# Designing a minibinder for a bacterial ferredoxin

The target is the ferredoxin subunit of the naphthalene 1,2-dioxygenase system.

Target sequence: MTGPVWVPTIDDTKVREGAYAAVFPMGLGVLLVRVGGDLFAIANKCAHMGCPLEGGKLEGHVLTCPCHDWRFDVRTGALLDAPEVAVATFPLKVEDGKIHVRVGEE

Starting binder: PEFKSIIFEEYPNSYILTAMYINEEGEYAIVLITLFVDSKGNYEEQVNMQIVDSEEQFEEKLKHYLKRGKPATGKSEKVKILLELLAEVLQ

Backbone model:
């Protein structure tokens, strides 16, 4: 795969309000998060030590990494205390009730 | 419920138990229970429940959990606490 592609993942209904689910489009760990009715996609890998973000604490738009309590804004992927540090975010769309994530090189 | 796998992960500030099973509706279900440890050693629990669409997705997630952790055993104190919480969640 040499360019970005839309990869179907899971049903839209399977990511409930205030919850998250990890998916692995093309083997890339992506965390799908629903807050305020909106759906967000961030890399499922903490910027600090590479720990999974799945299992973290979600409070509003803030996801706390389970390893060392680093806190990320799920809307932007940015670390709250140092926004120049971020995990990747990914475009999303819902088609035929299924969440698609855009992954791959630009 | 009949569990296909129960996986335990240990991190500096938390412990995660992930139970993978087929629910009464025949769906592929995953429950993650995280114990966060505060500075005084007290626990705060977080529960996340997921349903995946297919056995293929289920097996893919299992591979990723097993890369991070290991099959849970009932001999660990933390695993015992998490297994009790799991039983409560699945009531």
């Amino acid at each position: 795969m040499t360019g970005p592609v839309w990869v179907p993942t899971i049903d839209d209904t399977k990511v409930r309000e205030g919850a998250y689910a990890a998916v692995f489009p093309m083997g890339l760990g992506v965390l799908l998060v629903r807050v305020g009715g909106d759906l967000f996609a961030i890399a499922n890998k903490c910027a600090h030590m590479g720990c999974p973000l799945e299992g973290g604490k979600l409070e509003g738009h803030v996801l706390t990494c389970p390893c060392h309590d680093w806190r990320f804004d799920v809307r932007t992927g940015a670390l709250l205390d140092a926004p120049e540090v971020a995990v990747a975010t990914f475009p999303l769309k819902v088609e035929d009730g299924k969440i698609h994530v855009r992954v791959g090189e630009e | 419920p009949e569990f296909k796998s129960i996986i335990f992960e240990e991190y500096p500030n938390s412990y995660i138990l992930t139970a993978m099973y087929i629910n009464e509706e025949g769906e592929y279900a995953i429950v993650l229970i995280t114990l966060f440890v505060d500075s005084k050693g007290n626990y705060e629990e977080q529960v996340n429940m997921q349903i995946v669409d297919s056995e293929e997705q289920f097996e893919e997630k299992l591979k990723h959990y097993l890369k991070r952790g290991k099959p849970a055993t009932g001999k660990s104190e933390k695993v015992k606490i998490l297994l009790e919480l799991l039983a409560e969640v699945l009531q």

All structures and binding effects here are computed predictions; none are measured.

## The binder's loops and helix

Q: Binder Asn13 hydrogen-bonds to target Cys67 and Asp69, and binder Asp53 forms salt bridges with target Lys14 and Lys98. Do N13R and D53E weaken the interaction?

A: Yes, they are predicted to weaken it. Arg13 pairs with Asp69, but the Cys67 bonds and Lys14 bridge disappear, probably outweighing that gain. The starting binder remains the best design so far.

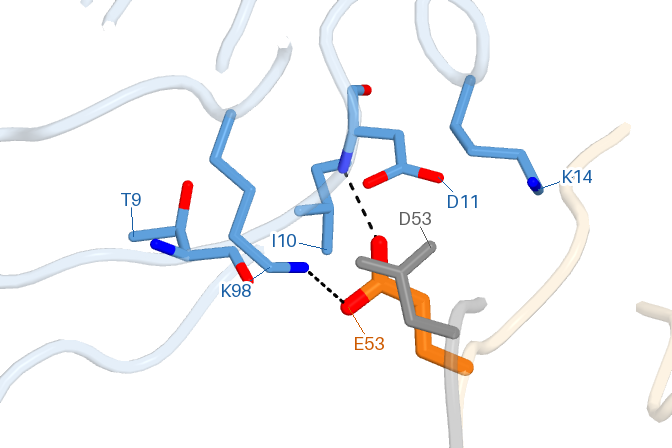
D53E near target Asp11, Lys14 and Lys98, with the old side chain gray, the new one orange and target residues blue. The close-ups each come from a single predicted structure, whose polar contacts are dashed; some don't hold up in repeat predictions, and the text doesn't count them.

Q: Binder Pro12 rests against target Cys67 and His68, and binder Glu60 against target Phe24. Is P12H with E60V a downgrade?

A: Yes, a large predicted downgrade. The binder cannot be placed reliably. Losing proline's rigidity may loosen the loop, though either replacement could be responsible.

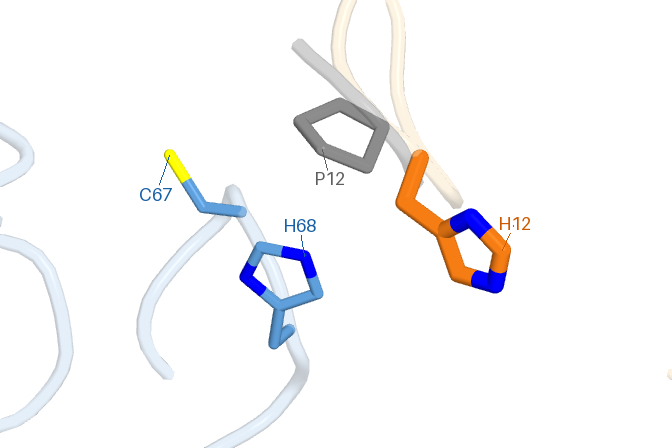
P12H beside target Cys67 and His68.

Q: Binder Asn48 hydrogen-bonds to the target's Tyr20 backbone, while binder Lys61 contacts target Ala22, Phe24 and Glu54. Do N48S and K61A improve binding?

A: No, predicted binding declines. The new contacts are uncertain, but both shorter side chains may fail to reach their partners.

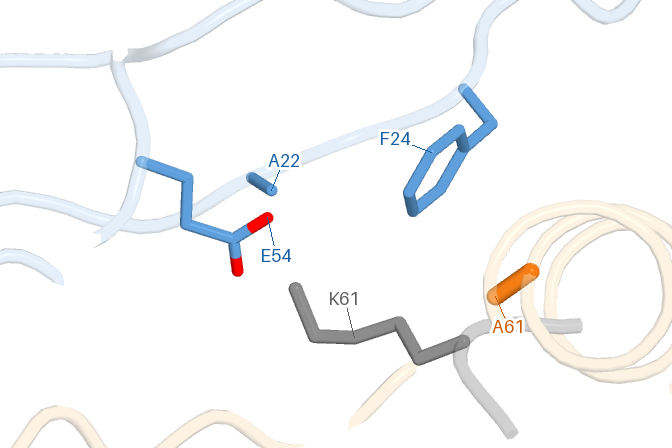
K61A near target Ala22, Phe24 and Glu54.

## The binder's sheet and its surroundings

Q: Binder Gln46 lies against target Lys57, and binder Asn48 against target Tyr20. Do Q46V and N48E make a weaker binder?

A: Yes, a much weaker one is predicted, with no dependable binding position. Glu48 may bring unwelcome negative charge near target Glu54.

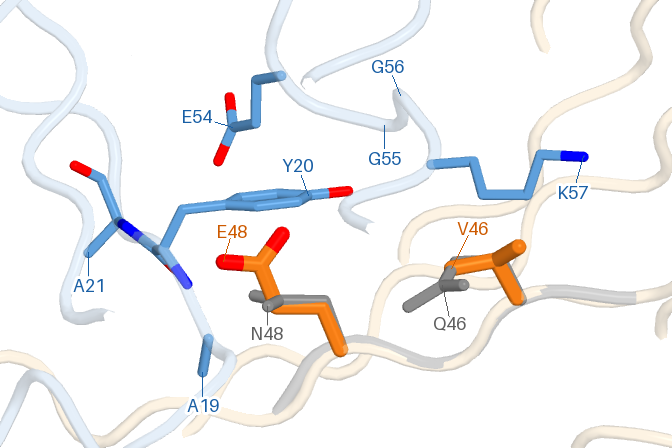
N48E and Q46V, laid onto the earlier design's pose, near target Tyr20, Glu54 and Lys57.

Q: Binder Asn48 bonds to target Tyr20, while binder Gln50 touches target Ala21 and hydrogen-bonds to Glu54. What happens with N48M and Q50F?

A: Predicted binding falls sharply, and the complex is poorly defined. Neither hydrophobic side chain can replace an amide's hydrogen bonds, a plausible cause.

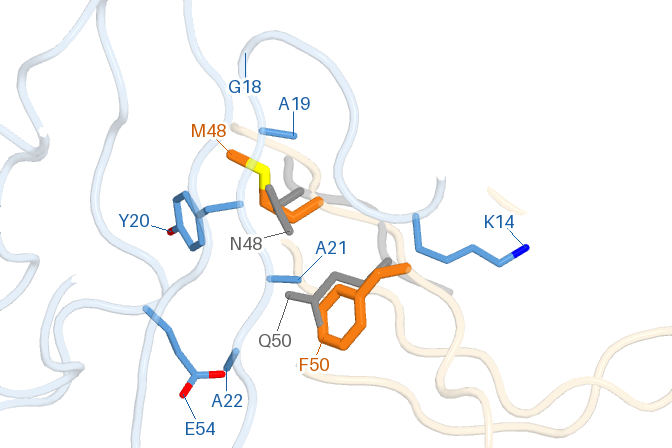
Q50F and N48M near target Tyr20, Ala21 and Glu54.

Q: Binder Gln50 and Tyr65 both hydrogen-bond to target Glu54. Do Q50F and Y65A weaken the interaction?

A: Yes, the modelled interaction weakens greatly. No trustworthy arrangement emerges, perhaps because covering a carboxylate is costly once its polar partners are removed.

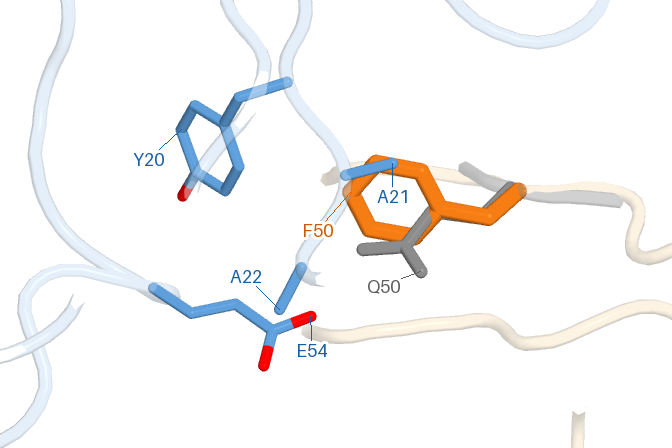
Q50F, laid onto the earlier design's pose, near target Ala21 and Glu54.

Q: Binder Leu32 sits against target Glu54. Should L32N be considered a downgrade from the best design so far?

A: Yes, a predicted downgrade. The binder's placement is too uncertain for contacts to explain it. With these neighbours, asparagine may not compensate for leucine's packing.

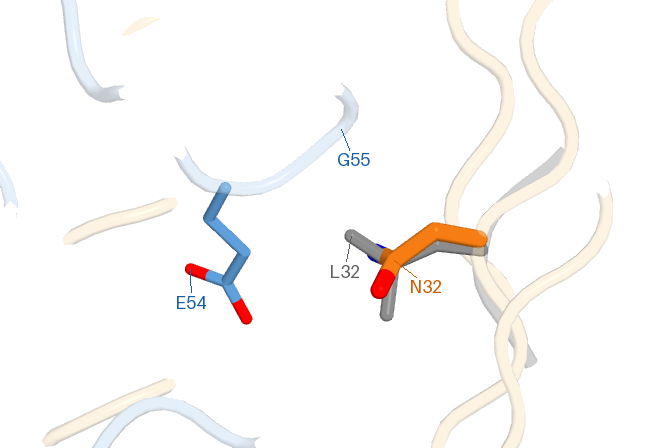
L32N beside target Glu54 and Gly55.

Q: Binder Asn13 bonds to target Cys67 and Asp69, and binder Lys61 to target Ala22 and Glu54. Does binding improve with N13M and K61I?

A: No, computed binding declines steeply, without a reliable structure. Losing polar side-chain bonds at separate parts of the interface is a likely reason.

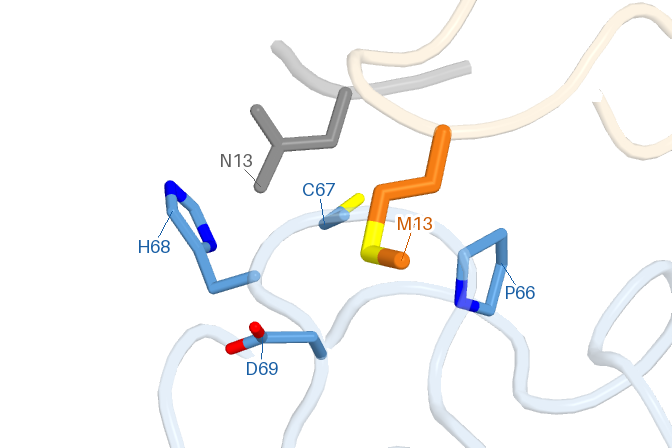
N13M near target Cys67, His68 and Asp69.

Q: Binder Leu32 and Gln50 both contact target Glu54. Is the design with L32Q and Q50F a weaker binder?

A: Yes, it is predicted to be far weaker. Its contacts are unresolved; Gln32 apparently cannot make up for the amide lost at position 50.

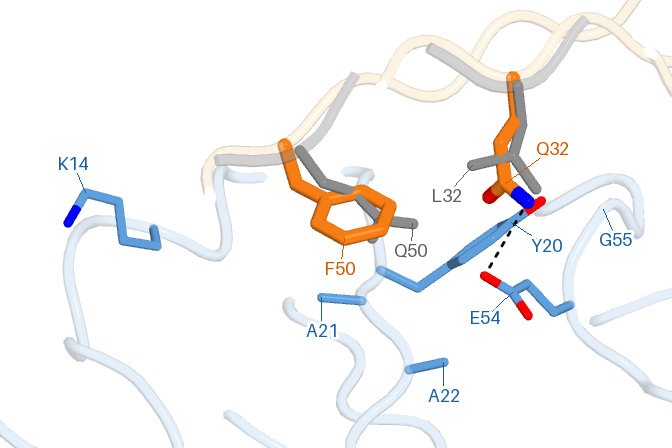
Q50F and L32Q near target Ala21, Glu54 and Gly55.

Q: Binder Gln50 and Tyr65 donate hydrogen bonds to target Glu54. What do Q50F and Y65R do to binding?

A: Predicted binding decreases. Arg65 forms a salt bridge with Glu54, but Phe50 only leans on target Ala21. Despite a new bond to target Leu58, bonds to target Thr9, Lys14 and Cys67 are lost, suggesting a disturbed fit.

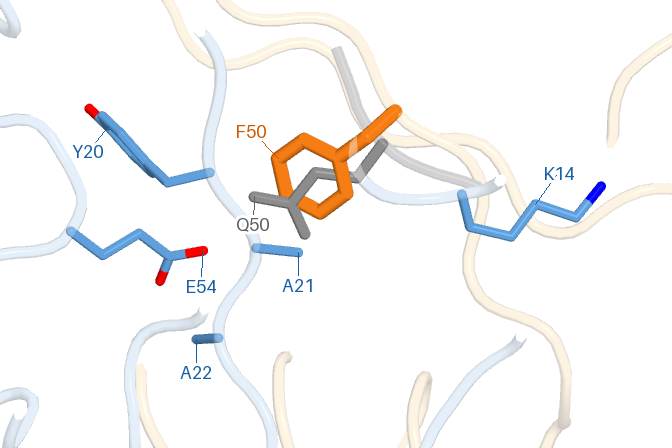
Q50F near target Tyr20, Ala21 and Glu54.

Q: Binder Leu32 touches target Glu54, and binder Asn48 bonds to target Tyr20. Do L32F and N48M weaken the interaction?

A: Yes, severely, according to the prediction. No clear binding mode remains, possibly because the ring crowds the interface while methionine gives up a hydrogen bond.

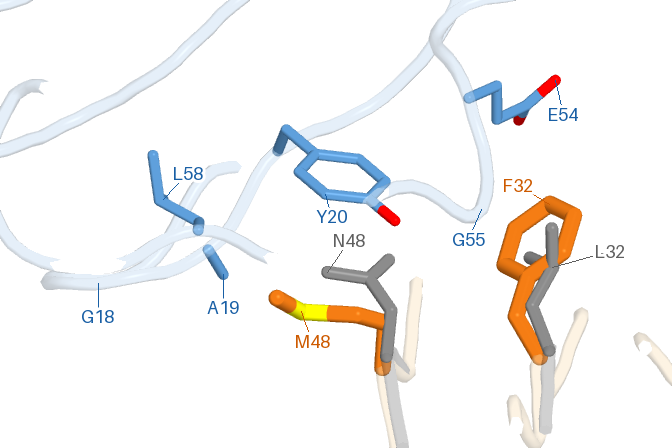
N48M and L32F near target Tyr20, Glu54 and Gly55.

Q: Binder Ile51 lies against target Lys14, and binder Tyr65 hydrogen-bonds to target Glu54. Is I51F with Y65K a downgrade?

A: No, a predicted upgrade. Phe51 reaches target Arg16 as well as Lys14, and Lys65 forms a salt bridge with Glu54 while binder Arg68 loses its own. A ring suits the long stems of basic side chains, so packing, charge pairing or both may help. Both replacements carry forward.

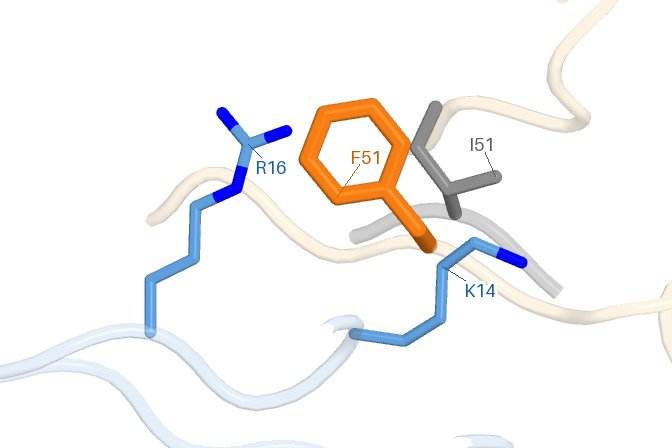
I51F beside target Lys14 and Arg16.

## Around target Cys67 and Phe24

Q: Binder Asn13 bonds to target Cys67 and Asp69, and binder Glu44 pairs with target Lys57. Do N13I and E44F improve on the best design so far?

A: No, predicted binding is on a par. Ile13 lies along target Pro66 through Asp69, and Phe44 against Lys57, so packing may offset the lost polar bonds. Neither replacement is kept.

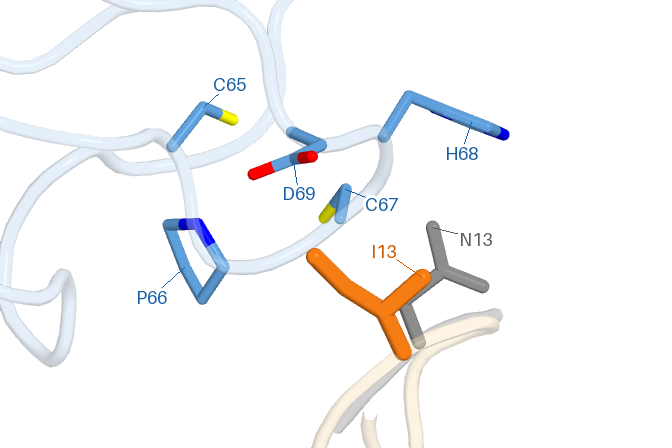
N13I near target Pro66, Cys67, His68 and Asp69.

Q: Binder Glu25 has no lasting target contact, while binder Lys61 bonds to the target's Ala22 backbone and Glu54. Do E25D and K61Y make a weaker binder?

A: No, a stronger one is predicted. Tyr61 rests against target Phe24 and Glu54, hydrogen-bonding to the latter, and binder Gln50 now bonds to Ala22. Asp25 also lacks lasting contact, so tyrosine's mix of ring and hydroxyl is the likelier cause, though it is not tested alone. Both replacements carry forward.

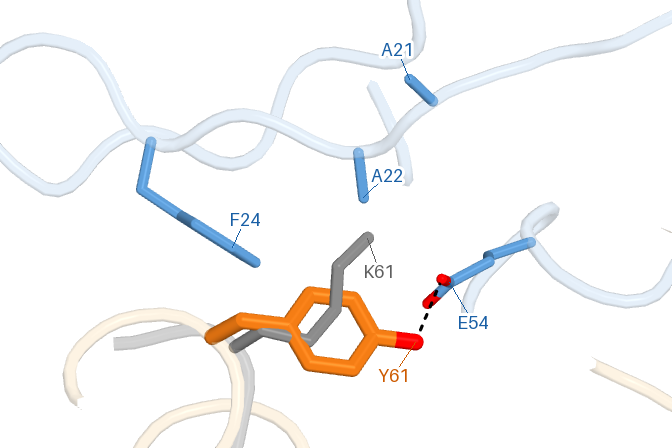
K61Y near target Ala22, Phe24 and Glu54.

Q: Binder Tyr11 touches target Cys51, Pro52 and Cys67, while binder Arg68 touches Pro52 and bonds to the target's Gly50 backbone. What happens with Y11W and R68Q?

A: Modelled binding decreases. Trp11 keeps the same partners, whereas the shorter Gln68 loses the Gly50 bond, which may explain the drop.

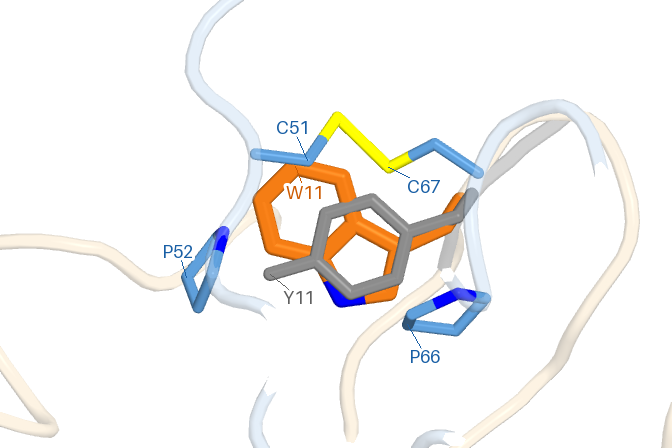
Y11W near target Cys51, Pro52 and Cys67.

## The binder's third strand and helix

Q: Binder Leu32 contacts target Glu54, and binder His64 contacts target Phe24. Do L32Y and H64Y weaken the interaction?

A: Yes, the predicted interaction weakens greatly. Both tyrosines keep those partners, Tyr32 adds target Tyr20, and binder Asn13 loses packing with target Asp69. These changes hardly explain the loss, though crowding is possible.

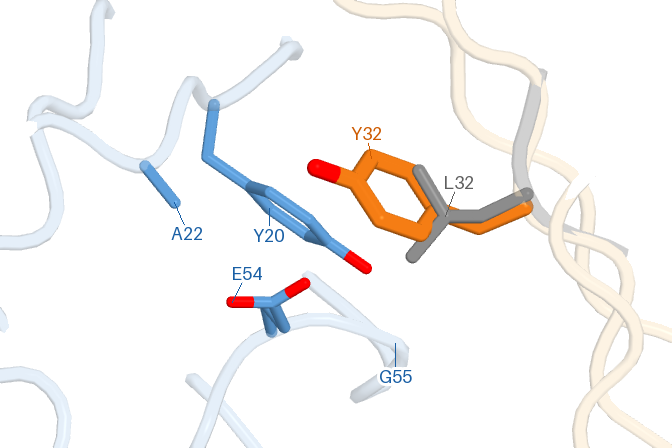
L32Y near target Tyr20, Glu54 and Gly55.

Q: Binder Leu32 touches target Glu54, as binder Tyr61 and Lys65 now do. Is L32N a downgrade in this setting?

A: No, a predicted upgrade, and it is kept. Asn32 hydrogen-bonds to Glu54, and binder Gln50 regains its bond there. The same replacement hurts the starting design, so its benefit probably depends on the changed neighbours around Glu54.

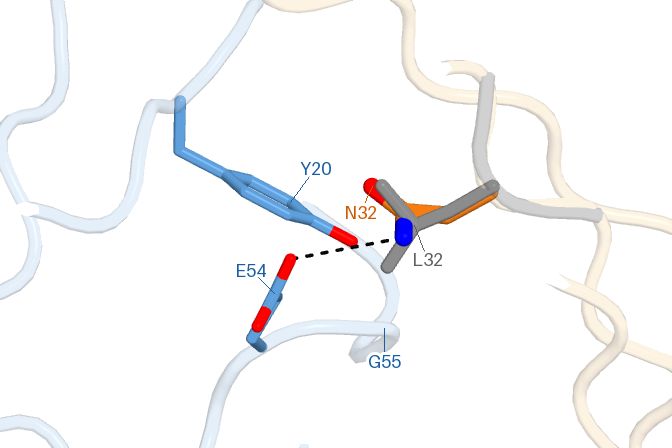
L32N near target Tyr20, Glu54 and Gly55.

Q: Binder Glu27 forms a salt bridge with target Arg16, and binder Arg68 contacts target Gly50 and Pro52. Do E27I and R68W improve binding?

A: No, predicted binding declines sharply. Ile27 makes no stable contact, and Trp68 only grazes Pro52. Losing both the salt bridge and the Gly50 hydrogen bond is the likely cause.

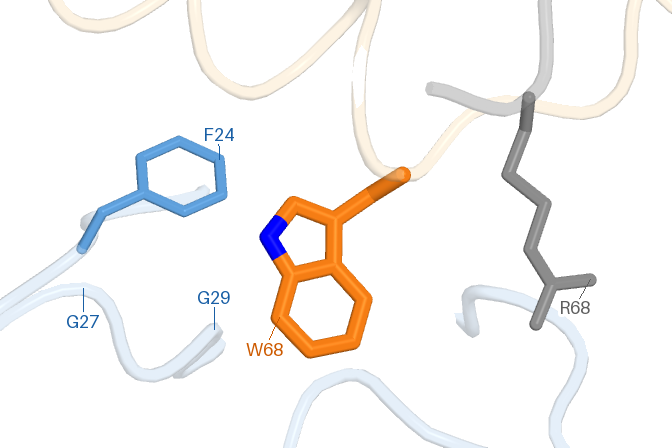
R68W, with the old binder laid onto the new pose, near target Phe24, Gly27 and Gly29.

## The whole interface

The best design overall carries E25D, L32N, I51F, K61Y and Y65K. It is predicted to bind far better than the start, with a confidently modelled interface.

Final binder: PEFKSIIFEEYPNSYILTAMYINEDGEYAIVNITLFVDSKGNYEEQVNMQFVDSEEQFEEYLKHKLKRGKPATGKSEKVKILLELLAEVLQ

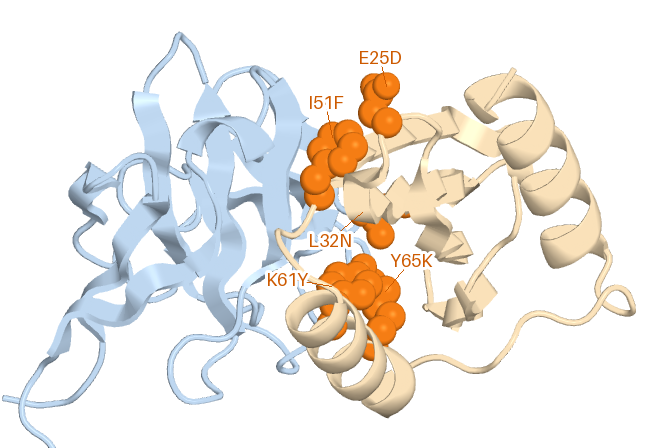
The final complex, with the target pale blue, the binder pale orange and side chains that differ from the start as orange spheres.

The predictions favor surrounding target Glu54 with hydrogen-bond donors and positive charge, here binder Asn32, Gln50, Tyr61 and Lys65. Asn32 helps only in the later design. They also favor rings at binder position 61, against target Phe24, and position 51, against target Lys14 and Arg16, although each arrives with another replacement.

Around this centre, the favored design holds the target's backbone through binder Ser14, Thr34, Asn48 and Arg68. Binder Glu27 and Asp53 pair with basic target residues, and binder Tyr11 and Pro12 cover target Cys67. Binder positions 13 and 44 together tolerate hydrophobic side chains without predicted gain.

The predictions disfavor Q50F, aromatic rings at binder position 32, and the tested replacements of binder Asn48 and Arg68. These warnings come from paired replacements, so each one's individual cost remains an inference.